The target is a Rap1a immunity protein domain-containing protein from Alphaproteobacteria; the sequence may be one domain of it.

Target sequence: MTATRSAFAALIGLAGLAAAPSPAGAGDVFLLGDKLYKTCVQDPDFCQGYVSGVADVMFGTEAPILGSRACPKAGTTIGDAAAAAVEWMGKNPKRLKFTAYSVVAVALGESFPCE

The binder is an antibody Fv, a VH paired with a VL, numbered sequentially along each chain.

Starting design: VH: DVQLQESGPSLVKPSQTLSLTCSVTGDSVSKGQWSWIRKFPGNRLEYMGYVYYGEIIFYNPSLKSRISITRDTSKNQYYLDLNSVTTEDTATYYCANDDNDYWGQGTLVTVSA VL: DIVLTQSPATLSVTPGNSVSLSCRASQSVEKLLHWYQQKSHESPRLLIKYATELQSGIPSRFSGSGSGTDFTLSINSVETEDFGMYFCQQDYSLSPTFGGGTKLEIK

The predicted pose of the binder on its target:
Amino acid sequence: MTATRSAFAALIGLAGLAAAPSPAGAGDVFLLGDKLYKTCVQDPDFCQGYVSGVADVMFGTEAPILGSRACPKAGTTIGDAAAAAVEWMGKNPKRLKFTAYSVVAVALGESFPCE
Amino acid sequence: DVQLQESGPSLVKPSQTLSLTCSVTGDSVSKGQWSWIRKFPGNRLEYMGYVYYGEIIFYNPSLKSRISITRDTSKNQYYLDLNSVTTEDTATYYCANDDNDYWGQGTLVTVSA
Amino acid sequence: DIVLTQSPATLSVTPGNSVSLSCRASQSVEKLLHWYQQKSHESPRLLIKYATELQSGIPSRFSGSGSGTDFTLSINSVETEDFGMYFCQQDYSLSPTFGGGTKLEIK
């Protein structure tokens, strides 16, 4: 789990600043948050698919992504998770400059807090 | 209540490293966006850099080779190191949380031979 | 980097009059432009978020408008407590930047 995060984090953190090398070919992610948000408006099935992929890591393994943990209540559906992520993205447009997976992870962690 | 407090030297000699600590209470530095911002004489603000959720780091390109921002979640602190300072680095340094608009009180650092 | 140009650099005003402060971005920042106030010996304070959203606890005489590249902070009937520095800030890009500031001072 942790090694994959480092590669993606390094790429995001390399917005012209880092001197340390990233792994060769550890390239761009497929989506940034802004593209995911726009896609979620136009294609709800794609949105549910993307969000459920992130949720499976966070809900299923209870492993944090970027330090975010999520604790959904019993009966939470894929639709509930996608709706929560979309609502969060709409309220947090300055975060959409980050990778889509990190945006969804933060959104799910904040929408389904542990405690 | 979230509180941020800068600590460190008020006087640093040219060519040395300026090291500051931000101590945070009431929230975890492991989440959110934690930044360093400075105000020069003449009231100009400069955004120096941030850490976002611990793994995403941004440094202002004008400071890239000299700046480091790190954190220690066990102490709930994050840090600024600015290498090879000159008198032009004299400023009031602020730590801030960008998610909820919390700021430290600021600490004046003078760089003087 | 996205450059934010604030004008005027200094604005002298008699309390009771209204003023407008300008911030122009070198490229579109959509609505991801924020306004801060910094009074003498204080930390900056967020006034307006996302170009137009007045923050809790900020007097209603403050308002913001604009999107894209041109933004305005308006203060209706300036009060003596309003004197100080005003900064715009964008966080549209990964590289947040501040404008150069406008000093609001008593005439």
């Amino acid at each position: 789990m942790t090694a994959t995060r480092s590669a993606f984090a390094a790429l995001i953190g390399l917005a012209g600043l880092a001197a340390a090398p990233s792994p060769a070919g550890a390239g761009d992610v497929f989506l940034l948050g802004d593209k995911l948000y726009k896609t979620c408006v136009q294609d709800p099935d794609f949105c549910q698919g993307y969000v459920s992929g992130v949720a499976d890591v966070m809900f299923g393994t209870e492993a944090p992504i970027l330090g975010s943990r999520a604790c959904p209540k019993a009966g939470t559906t894929i639709g509930d998770a996608a709706a929560a992520a979309v609502e969060w993205m709409g309220k947090n447009p300055k975060r959409l400059k980050f990778t889509a997976y990190s945006v969804v992870a933060v959104a799910l962690g904040e929408s389904f807090p542990c405690e | 209540d979230v509180q941020l407090q800068e600590s460190g030297p008020s006087l640093v000699k040219p060519s040395q490293t300026l090291s500051l600590t931000c101590s945070v209470t009431g929230d975890s530095v492991s989440k959110g966006q934690w930044s360093w911002i400075r105000k020069f004489p003449g009231n100009r603000l400069e955004y120096m850099g941030y850490v976002y959720y611990g793994e995403i780091i941004f440094y202002n390109p004008s400071l890239k080779s000299r700046i480091s921002i790190t954190r220690d979640t066990s102490k709930n602190q994050y840090y600024l190191d600015l290498n090879s300072v000159t008198t032009e680095d004299t400023a009031t340094y602020y730590c801030a949380n960008d998610d909820n608009d919390y700021w430290g009180q600021g600490t004046l650092v003078t760089v003087s031979a | 980097d996205i450059v934010l140009t604030q004008s005027p650099a200094t604005l002298s005003v008699t309390p009771g009059n209204s003023v407008s402060l300008s911030c122009r971005a070198s490229q579109s920042v959509e609505k991801l432009l924020h306004w801060y106030q910094q009074k003498s010996h204080e930390s900056p304070r967020l006034l307006i978020k996302y170009a137009t959203e007045l923050q809790s606890g900020i007097p209603s005489r403050f308002s913001g408008s604009g999107s894209g590249t041109d933004f305005t902070l308006s203060i209706n009937s300036v009060e003596t407590e309003d004197f100080g520095m005003y900064f715009c800030q964008q966080d549209y890009s990964l590289s947040p930047t501040f404008g150069g500031g406008t000093k609001l001072e008593i005439k």

Every structure here is computed, and the direction of every binding change is likewise a prediction that no measurement has confirmed.

The starting design sits on a largely basic, partly greasy surface. On the VH side, Gln33 and Asp99 engage target Arg95, the latter through a salt bridge, while Tyr50, Tyr52 and Ile56 pack against target Phe98. Tyr52 also lies on Arg95, Tyr53 reaches target Val106 and Glu110, and Glu55 rests on target Leu66. The backbone of VH Asp98 hydrogen-bonds to target Lys94. On the VL side, Leu32 and Tyr50 cover target Pro93, Asp91 forms a salt bridge with Lys94, and Leu94 packs on Lys97 and Phe98. The backbones of Asp91 and Ser93 hydrogen-bond to Lys97.

## VL p.Asp91Asn/p.Tyr92Phe

Per the modelling, VL p.Asp91Asn/p.Tyr92Phe appears to compromise binding severely, so the starting design remains the current lead. Both residues sit in CDR-L3. Asp91 packs on target Lys94 and pairs with its charge; Tyr92 only grazes Lys97. The mutant's placement is too uncertain to read new contacts. Asparagine is close to aspartate in size but carries no charge, so loss of the salt bridge is a plausible cause, though the two substitutions are not separated.

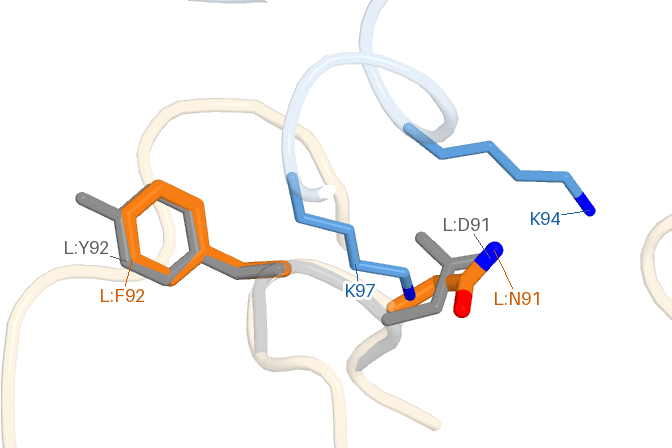
VL p.Asp91Asn/p.Tyr92Phe near target Lys94 and Lys97, laid onto the earlier design's pose, with old side chains gray, new ones orange and target residues blue. The close-ups each come from a single predicted structure, whose polar contacts are dashed; some don't hold up in repeat predictions, and the text doesn't count them.

## VH p.Tyr52Phe with VL p.His34Lys/p.Ser93Phe

With VH p.Tyr52Phe and VL p.His34Lys/p.Ser93Phe, the binder likely ranks below the current lead, which is kept. In CDR-H2, Tyr52 packs on target Arg95 and Phe98; phenylalanine keeps the ring but drops the hydroxyl. His34, in CDR-L1, has no lasting contact with the target, and Ser93, in CDR-L3, offers Lys97 a backbone hydrogen bond. The model does not settle on a pose for the mutant, and nothing shows which of the three substitutions carries the cost.

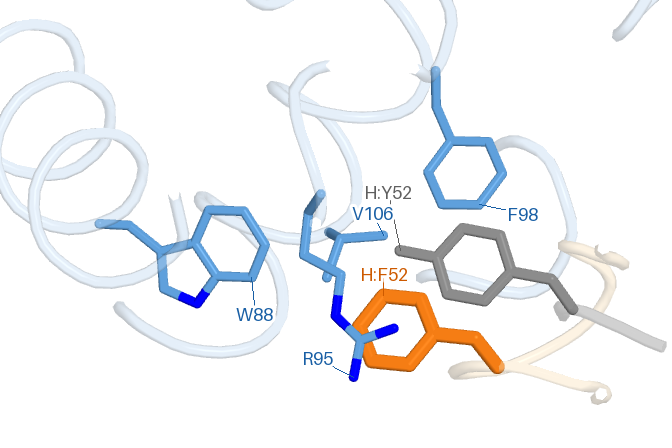
VH p.Tyr52Phe, with target Trp88, Arg95, Phe98 and Val106.

## VH p.Tyr59Thr with VL p.Asp91Ile

Our calculations indicate that VH p.Tyr59Thr with VL p.Asp91Ile strongly disfavors complex formation with the target, and the current lead is unchanged. Tyr59, at the far end of CDR-H2, makes no stable target contact. Asp91 is the residue paired with target Lys94. Isoleucine can offer bulk there but no negative charge, which probably suits a lysine poorly. The mutant's pose is unreliable, so this rests on the contacts of the old side chain.

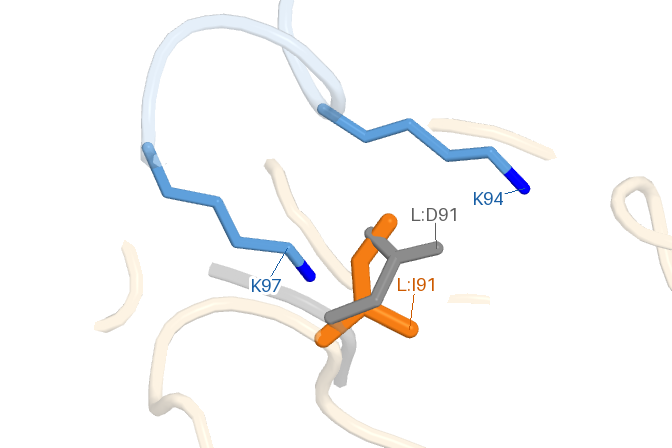
VL p.Asp91Ile near target Lys94 and Lys97, laid onto the earlier design's pose.

## VH p.Asp98Asn with VL p.Tyr92Lys

Following VH p.Asp98Asn with VL p.Tyr92Lys, the target is predicted to be bound better than by the current lead, and this mutant takes its place. Asp98, in CDR-H3, had a backbone hydrogen bond to target Lys94; Asn98 shows no lasting contact in this model. Lys92, in CDR-L3, touches target Lys97 only slightly, as the tyrosine did. The whole pose shifts, and VH Tyr53 gains packing on target Ser68. These contacts do not clearly account for the gain, nor do they assign it to either substitution.

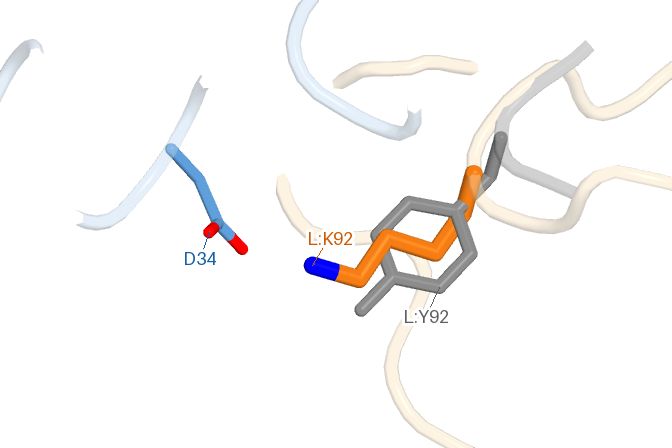
VL p.Tyr92Lys, with target Asp34.

## VH p.Ile57Lys with VL p.Pro96Ile

It is VH p.Ile57Lys with VL p.Pro96Ile that is evaluated here, and the resulting binder is predicted to be a much looser binder of the target than the current lead, which stands. Ile57, in CDR-H2, has no stable contact with the target, and Pro96, in CDR-L3, lies only at the edge of Lys97. No dependable pose emerges for the mutant. With so little contact to lose at either position, the interface does not explain the size of the drop.

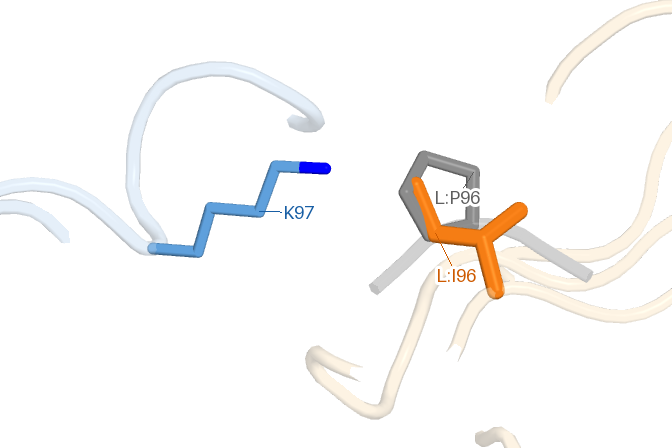
VL p.Pro96Ile near target Lys97, laid onto the earlier design's pose.

## VH p.Tyr50Val with VL p.Tyr50Trp

Per the modelling, VH p.Tyr50Val with VL p.Tyr50Trp appears to compromise binding badly; the current lead is retained. The two tyrosines share a number but not a place. The one in CDR-H2 packs on target Phe98, and the one in CDR-L2 packs on target Pro93. Valine removes an aromatic ring from the first site, while tryptophan puts a larger one into the second. Either change could disturb the packing, and the mutant's uncertain pose leaves the question open.

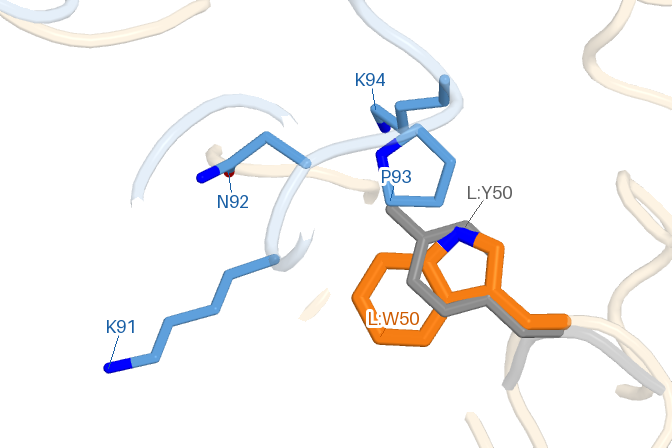
VL p.Tyr50Trp, with target Lys91, Asn92, Pro93 and Lys94, laid onto the earlier design's pose.

## VH p.Gln33Pro with VL p.Leu32Thr

With VH p.Gln33Pro and VL p.Leu32Thr, the binder likely ranks far below the current lead, which carries on. Gln33, in CDR-H1, packs on target Arg95 and hydrogen-bonds to it; a proline side chain cannot form that bond. Leu32, in CDR-L1, packs on target Pro93 and Lys94, where threonine is smaller and more polar. Both losses are likely to matter, but the model gives no trustworthy pose and the pair cannot be divided.

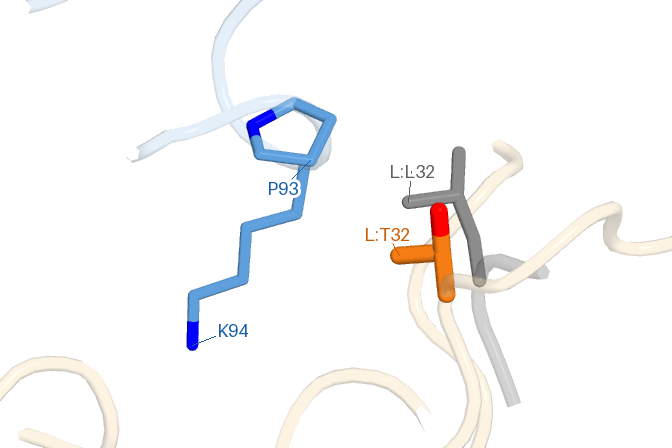
VL p.Leu32Thr, with target Pro93 and Lys94.

## VH p.Tyr50Arg with VL p.Leu94Thr

Our calculations indicate that VH p.Tyr50Arg with VL p.Leu94Thr strongly disfavors complex formation with the target, so the current lead holds. Both original residues pack on target Phe98: Tyr50 from CDR-H2, and Leu94 from CDR-L3, where it also covers Lys97. Arginine brings positive charge to an already basic surface, and threonine gives up greasy area. Weaker packing around Phe98 is a reasonable inference, although the mutant's own contacts cannot be read with confidence.

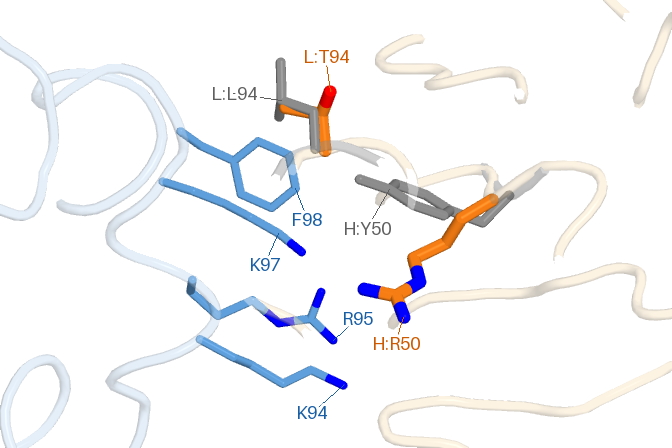
VH p.Tyr50Arg and VL p.Leu94Thr, with target Lys94, Arg95, Lys97 and Phe98, laid onto the earlier design's pose.

## VH p.Tyr50Pro/p.Glu55Gln

Following VH p.Tyr50Pro/p.Glu55Gln, the target is predicted to be bound much worse than by the current lead, which is not replaced. Both positions are in CDR-H2. Tyr50 packs on target Phe98, and proline has no aromatic ring to put there. Glu55 packs on target Leu66; glutamine removes the charge but stays polar, so it probably gains little against leucine. No firm pose is available, and the two effects remain entangled.

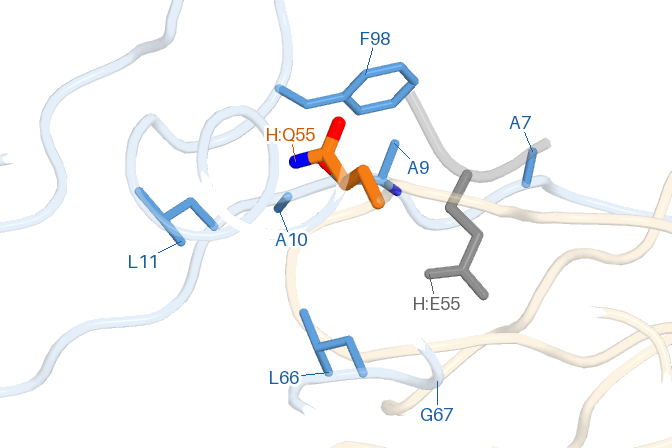
VH p.Glu55Gln, with target Ala7, Ala9, Ala10, Leu11, Leu66, Gly67 and Phe98.

## VH p.Tyr52His/p.Gly54Ser

It is VH p.Tyr52His/p.Gly54Ser that is evaluated here, and the resulting binder is predicted to be a much looser binder of the target than the current lead, which remains in place. In CDR-H2, Tyr52 packs on target Arg95, Phe98 and Val106, whereas Gly54 makes no lasting contact. Histidine is smaller and more polar than tyrosine, so it probably covers this mixed surface less well. The pose is unsettled, and a contribution from Ser54 cannot be excluded.

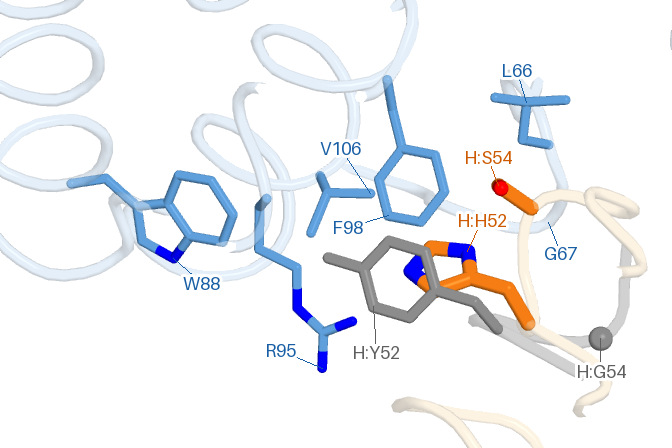
VH p.Tyr52His/p.Gly54Ser, with target Leu66, Gly67, Trp88, Arg95, Phe98 and Val106, laid onto the earlier design's pose.

## VH p.Asp99Glu with VL p.Leu32Tyr

Per the modelling, VH p.Asp99Glu with VL p.Leu32Tyr appears to compromise binding severely, and the current lead is kept. Asp99, in CDR-H3, forms a salt bridge with target Arg95. Glutamate preserves the charge but is longer. Leu32, in CDR-L1, packs on target Pro93 and Lys94, where tyrosine is much bulkier. Size may therefore matter at one or both sites, but the mutant has no reliable pose with which to test that idea.

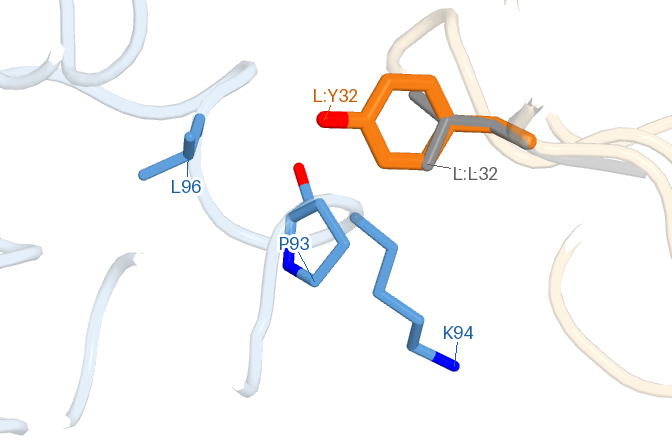
VL p.Leu32Tyr, with target Pro93, Lys94 and Leu96, laid onto the earlier design's pose.

## VH p.Glu55Ile/p.Ile56Ala with VL p.Leu94Ile

With VH p.Glu55Ile/p.Ile56Ala and VL p.Leu94Ile, the binder likely ranks above the current lead and succeeds it. In CDR-H2, Glu55 packed only on target Leu66; Ile55 keeps that contact and adds Phe98 and Ser102. Its neighbor Ala56 gives up Leu66 but stays on Phe98. In CDR-L3, Ile94 retains the packing on Lys97 and Phe98. Replacing a charged side chain with a greasy one beside leucine and phenylalanine probably helps, though the three substitutions were made together.

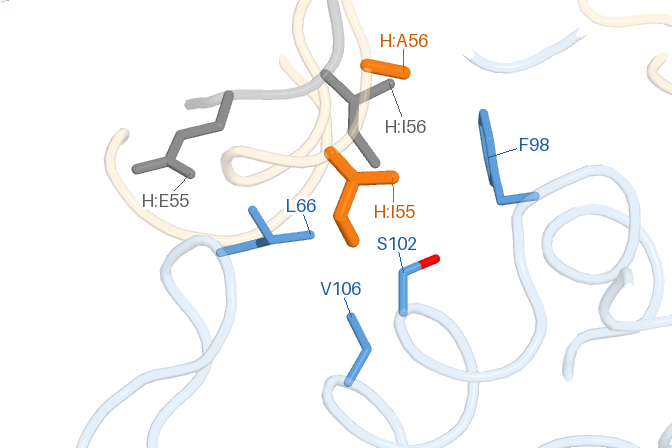
VH p.Glu55Ile/p.Ile56Ala, with target Leu66, Phe98, Ser102 and Val106, the old binder laid onto the new pose.

## VH p.Tyr52Gln with VL p.Tyr50Asn

Our calculations indicate that VH p.Tyr52Gln with VL p.Tyr50Asn strongly disfavors complex formation with the target; the current lead stays. Tyr52, in CDR-H2, packs on target Arg95 and Phe98, and Tyr50, in CDR-L2, packs on Pro93 and Lys94. Each substitution trades an aromatic ring for a smaller polar side chain. Lost packing on both halves of the interface is the likely reason, with the shares unknown and the new pose unresolved.

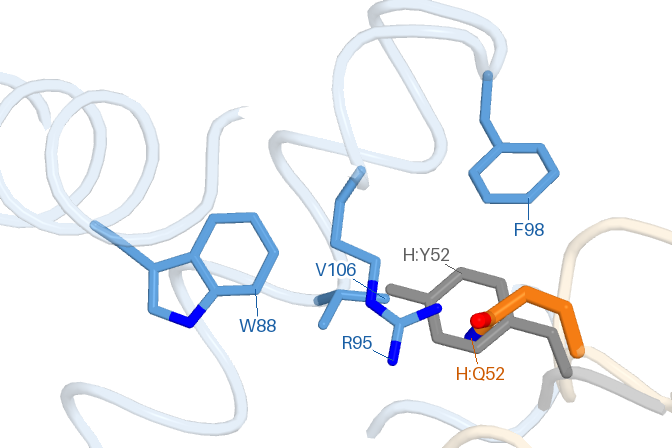
VH p.Tyr52Gln, with target Trp88, Arg95, Phe98 and Val106, laid onto the earlier design's pose.

## VH p.Ser30Pro with VL p.Asp91Asn

Following VH p.Ser30Pro with VL p.Asp91Asn, the target is predicted to be bound far worse than by the current lead, which is retained. Ser30, in CDR-H1, makes only glancing contact with target Gly67. Asp91, in CDR-L3, now forms salt bridges with both Lys94 and Lys97, so asparagine removes a charge facing two lysines. That is the more likely source of trouble, but Pro30 is not tested separately and the mutant's pose is doubtful.

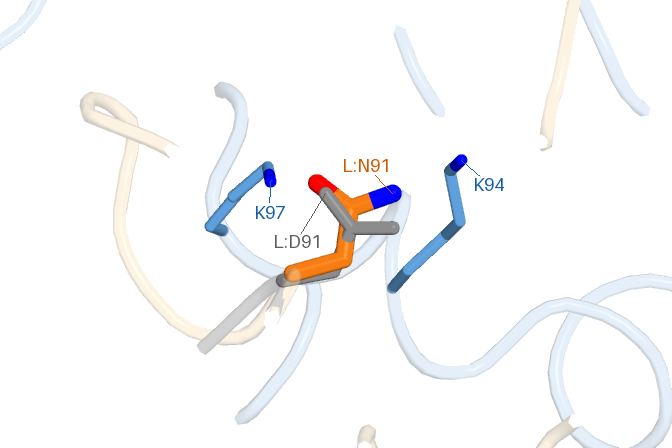
VL p.Asp91Asn near target Lys94 and Lys97, laid onto the earlier design's pose.

## VH p.Tyr50Phe/p.Tyr52His

It is VH p.Tyr50Phe/p.Tyr52His that is evaluated here, and the resulting binder is predicted to be a much looser binder of the target than the current lead, which stands. This time the CDR-H2 contacts can be compared directly. Phe50 packs on target Phe98 more fully than Tyr50 did. His52 stays on Arg95 and gains Val106 but leaves Phe98. Nearby, Ile55 gains Val106, while Tyr53 loses Ser68, Val106 and its hydrogen bond to Glu110. The lost Tyr53 contacts probably outweigh the gains.

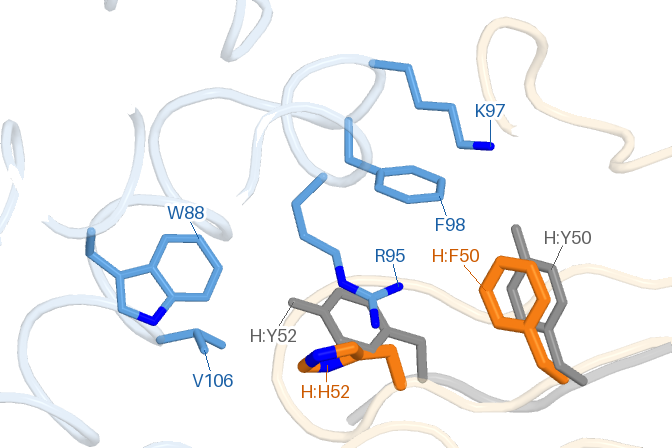
VH p.Tyr50Phe/p.Tyr52His, with target Trp88, Arg95, Lys97, Phe98 and Val106.

## VH p.Gly54Asp/p.Tyr59Phe

Per the modelling, VH p.Gly54Asp/p.Tyr59Phe appears to boost binding, and the mutant becomes the current lead. Position 54, in CDR-H2, keeps its backbone-to-backbone hydrogen bond with target Leu66, and Asp54 also packs on that leucine, which glycine, with no side chain, could not do as well. Phe59 makes no stable target contact, just as Tyr59 did not. The added packing may contribute, but it is a small change and does not isolate the benefit to Asp54.

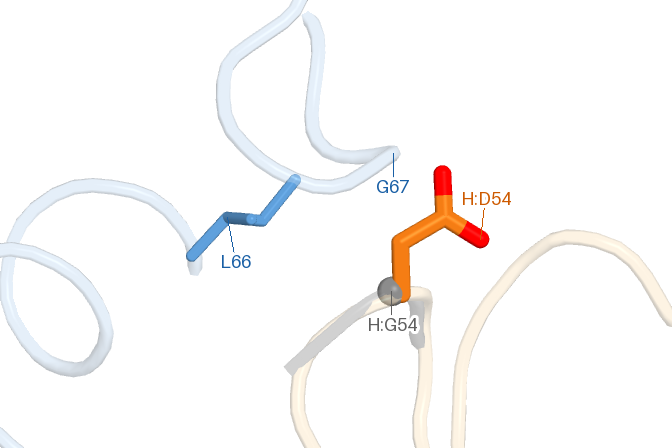
VH p.Gly54Asp, with target Leu66 and Gly67.

## VH p.Tyr52Glu/p.Tyr53Lys with VL p.Ile94Tyr

With VH p.Tyr52Glu/p.Tyr53Lys and VL p.Ile94Tyr, the binder likely ranks far below the current lead, which is left unchanged. In CDR-H2, Glu52 keeps packing on target Arg95 and Phe98 and even adds a salt bridge with Arg95. Lys53, however, gives up Gly67, Ser68, Val106 and the hydrogen bond to Glu110, and only brushes Leu66. In CDR-L3, Tyr94 still packs on Phe98. Elsewhere, VH Tyr50 gains Phe98 and Ile55 gains Val106, but Gln33 loses Arg95 and Asp54 loses its hydrogen bond to Leu66. The new salt bridge probably cannot repay these losses.

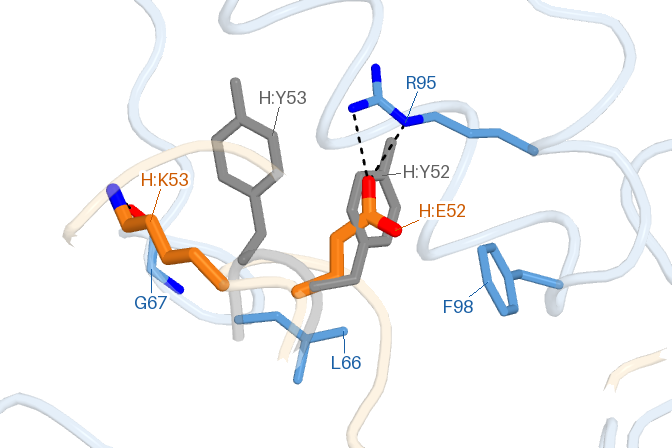
VH p.Tyr52Glu/p.Tyr53Lys, with target Leu66, Gly67, Arg95 and Phe98, the old binder laid onto the new pose.

## The final design

The best design overall is the VH p.Gly54Asp/p.Tyr59Phe mutant, which also carries the substitutions of the two earlier leads. It is predicted to bind far better than the starting design, with a confidently modelled interface.

Final design: VH: DVQLQESGPSLVKPSQTLSLTCSVTGDSVSKGQWSWIRKFPGNRLEYMGYVYYDIAIFFNPSLKSRISITRDTSKNQYYLDLNSVTTEDTATYYCANNDNDYWGQGTLVTVSA VL: DIVLTQSPATLSVTPGNSVSLSCRASQSVEKLLHWYQQKSHESPRLLIKYATELQSGIPSRFSGSGSGTDFTLSINSVETEDFGMYFCQQDKSISPTFGGGTKLEIK

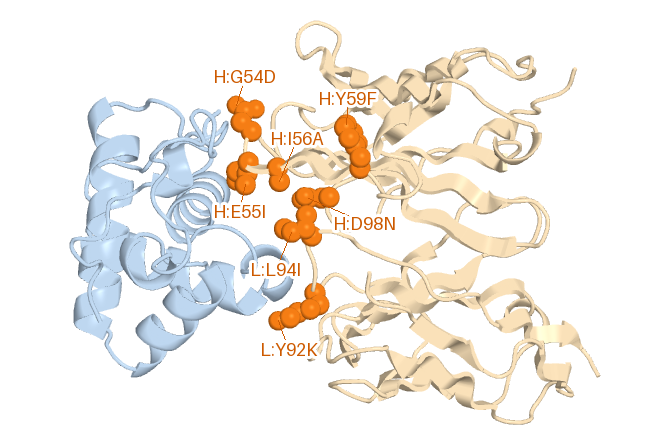
The whole final complex, with the target pale blue, the binder pale orange and the side chains that differ from the start shown as orange spheres.

## What this target wants from a binder

The predictions favor negative charge facing the target's basic residues. VL Asp91 is the clearest case: both asparagine and isoleucine there accompany large predicted losses, always alongside another substitution. VH Asp99, which pairs with target Lys94 in the final model, is best left as aspartate, since even glutamate appears in a failing pair. Charge is not a universal remedy, however: Glu52 gains a salt bridge in a mutant that is still predicted to be much weaker.

Around target Leu66, Phe98 and Val106, the predictions favor greasy and aromatic side chains. VH Tyr52 is worth keeping, as phenylalanine, histidine, glutamine and glutamate all occur in weaker mutants. VH Tyr53 combines packing with a hydrogen bond to target Glu110, and lysine forfeits both. Isoleucine suits VH position 55, and VL position 94 accepts leucine or isoleucine. VH Tyr50 has no listed contact in the final model, yet every mutant that changes it is predicted to be weaker.

Over target Pro93 and Lys94, VL Leu32 and VL Tyr50 are the safer choices, and VH Gln33 should stay to hold Arg95. VH Asn98 and VL Lys92 belong to a favorable pair whose benefit the contacts leave unexplained. What to avoid is removing the charge at VL Asp91, putting small polar residues in place of packing side chains, and placing proline at VH 33 or 50. Because every mutant combines substitutions, these remain preferences to test one at a time.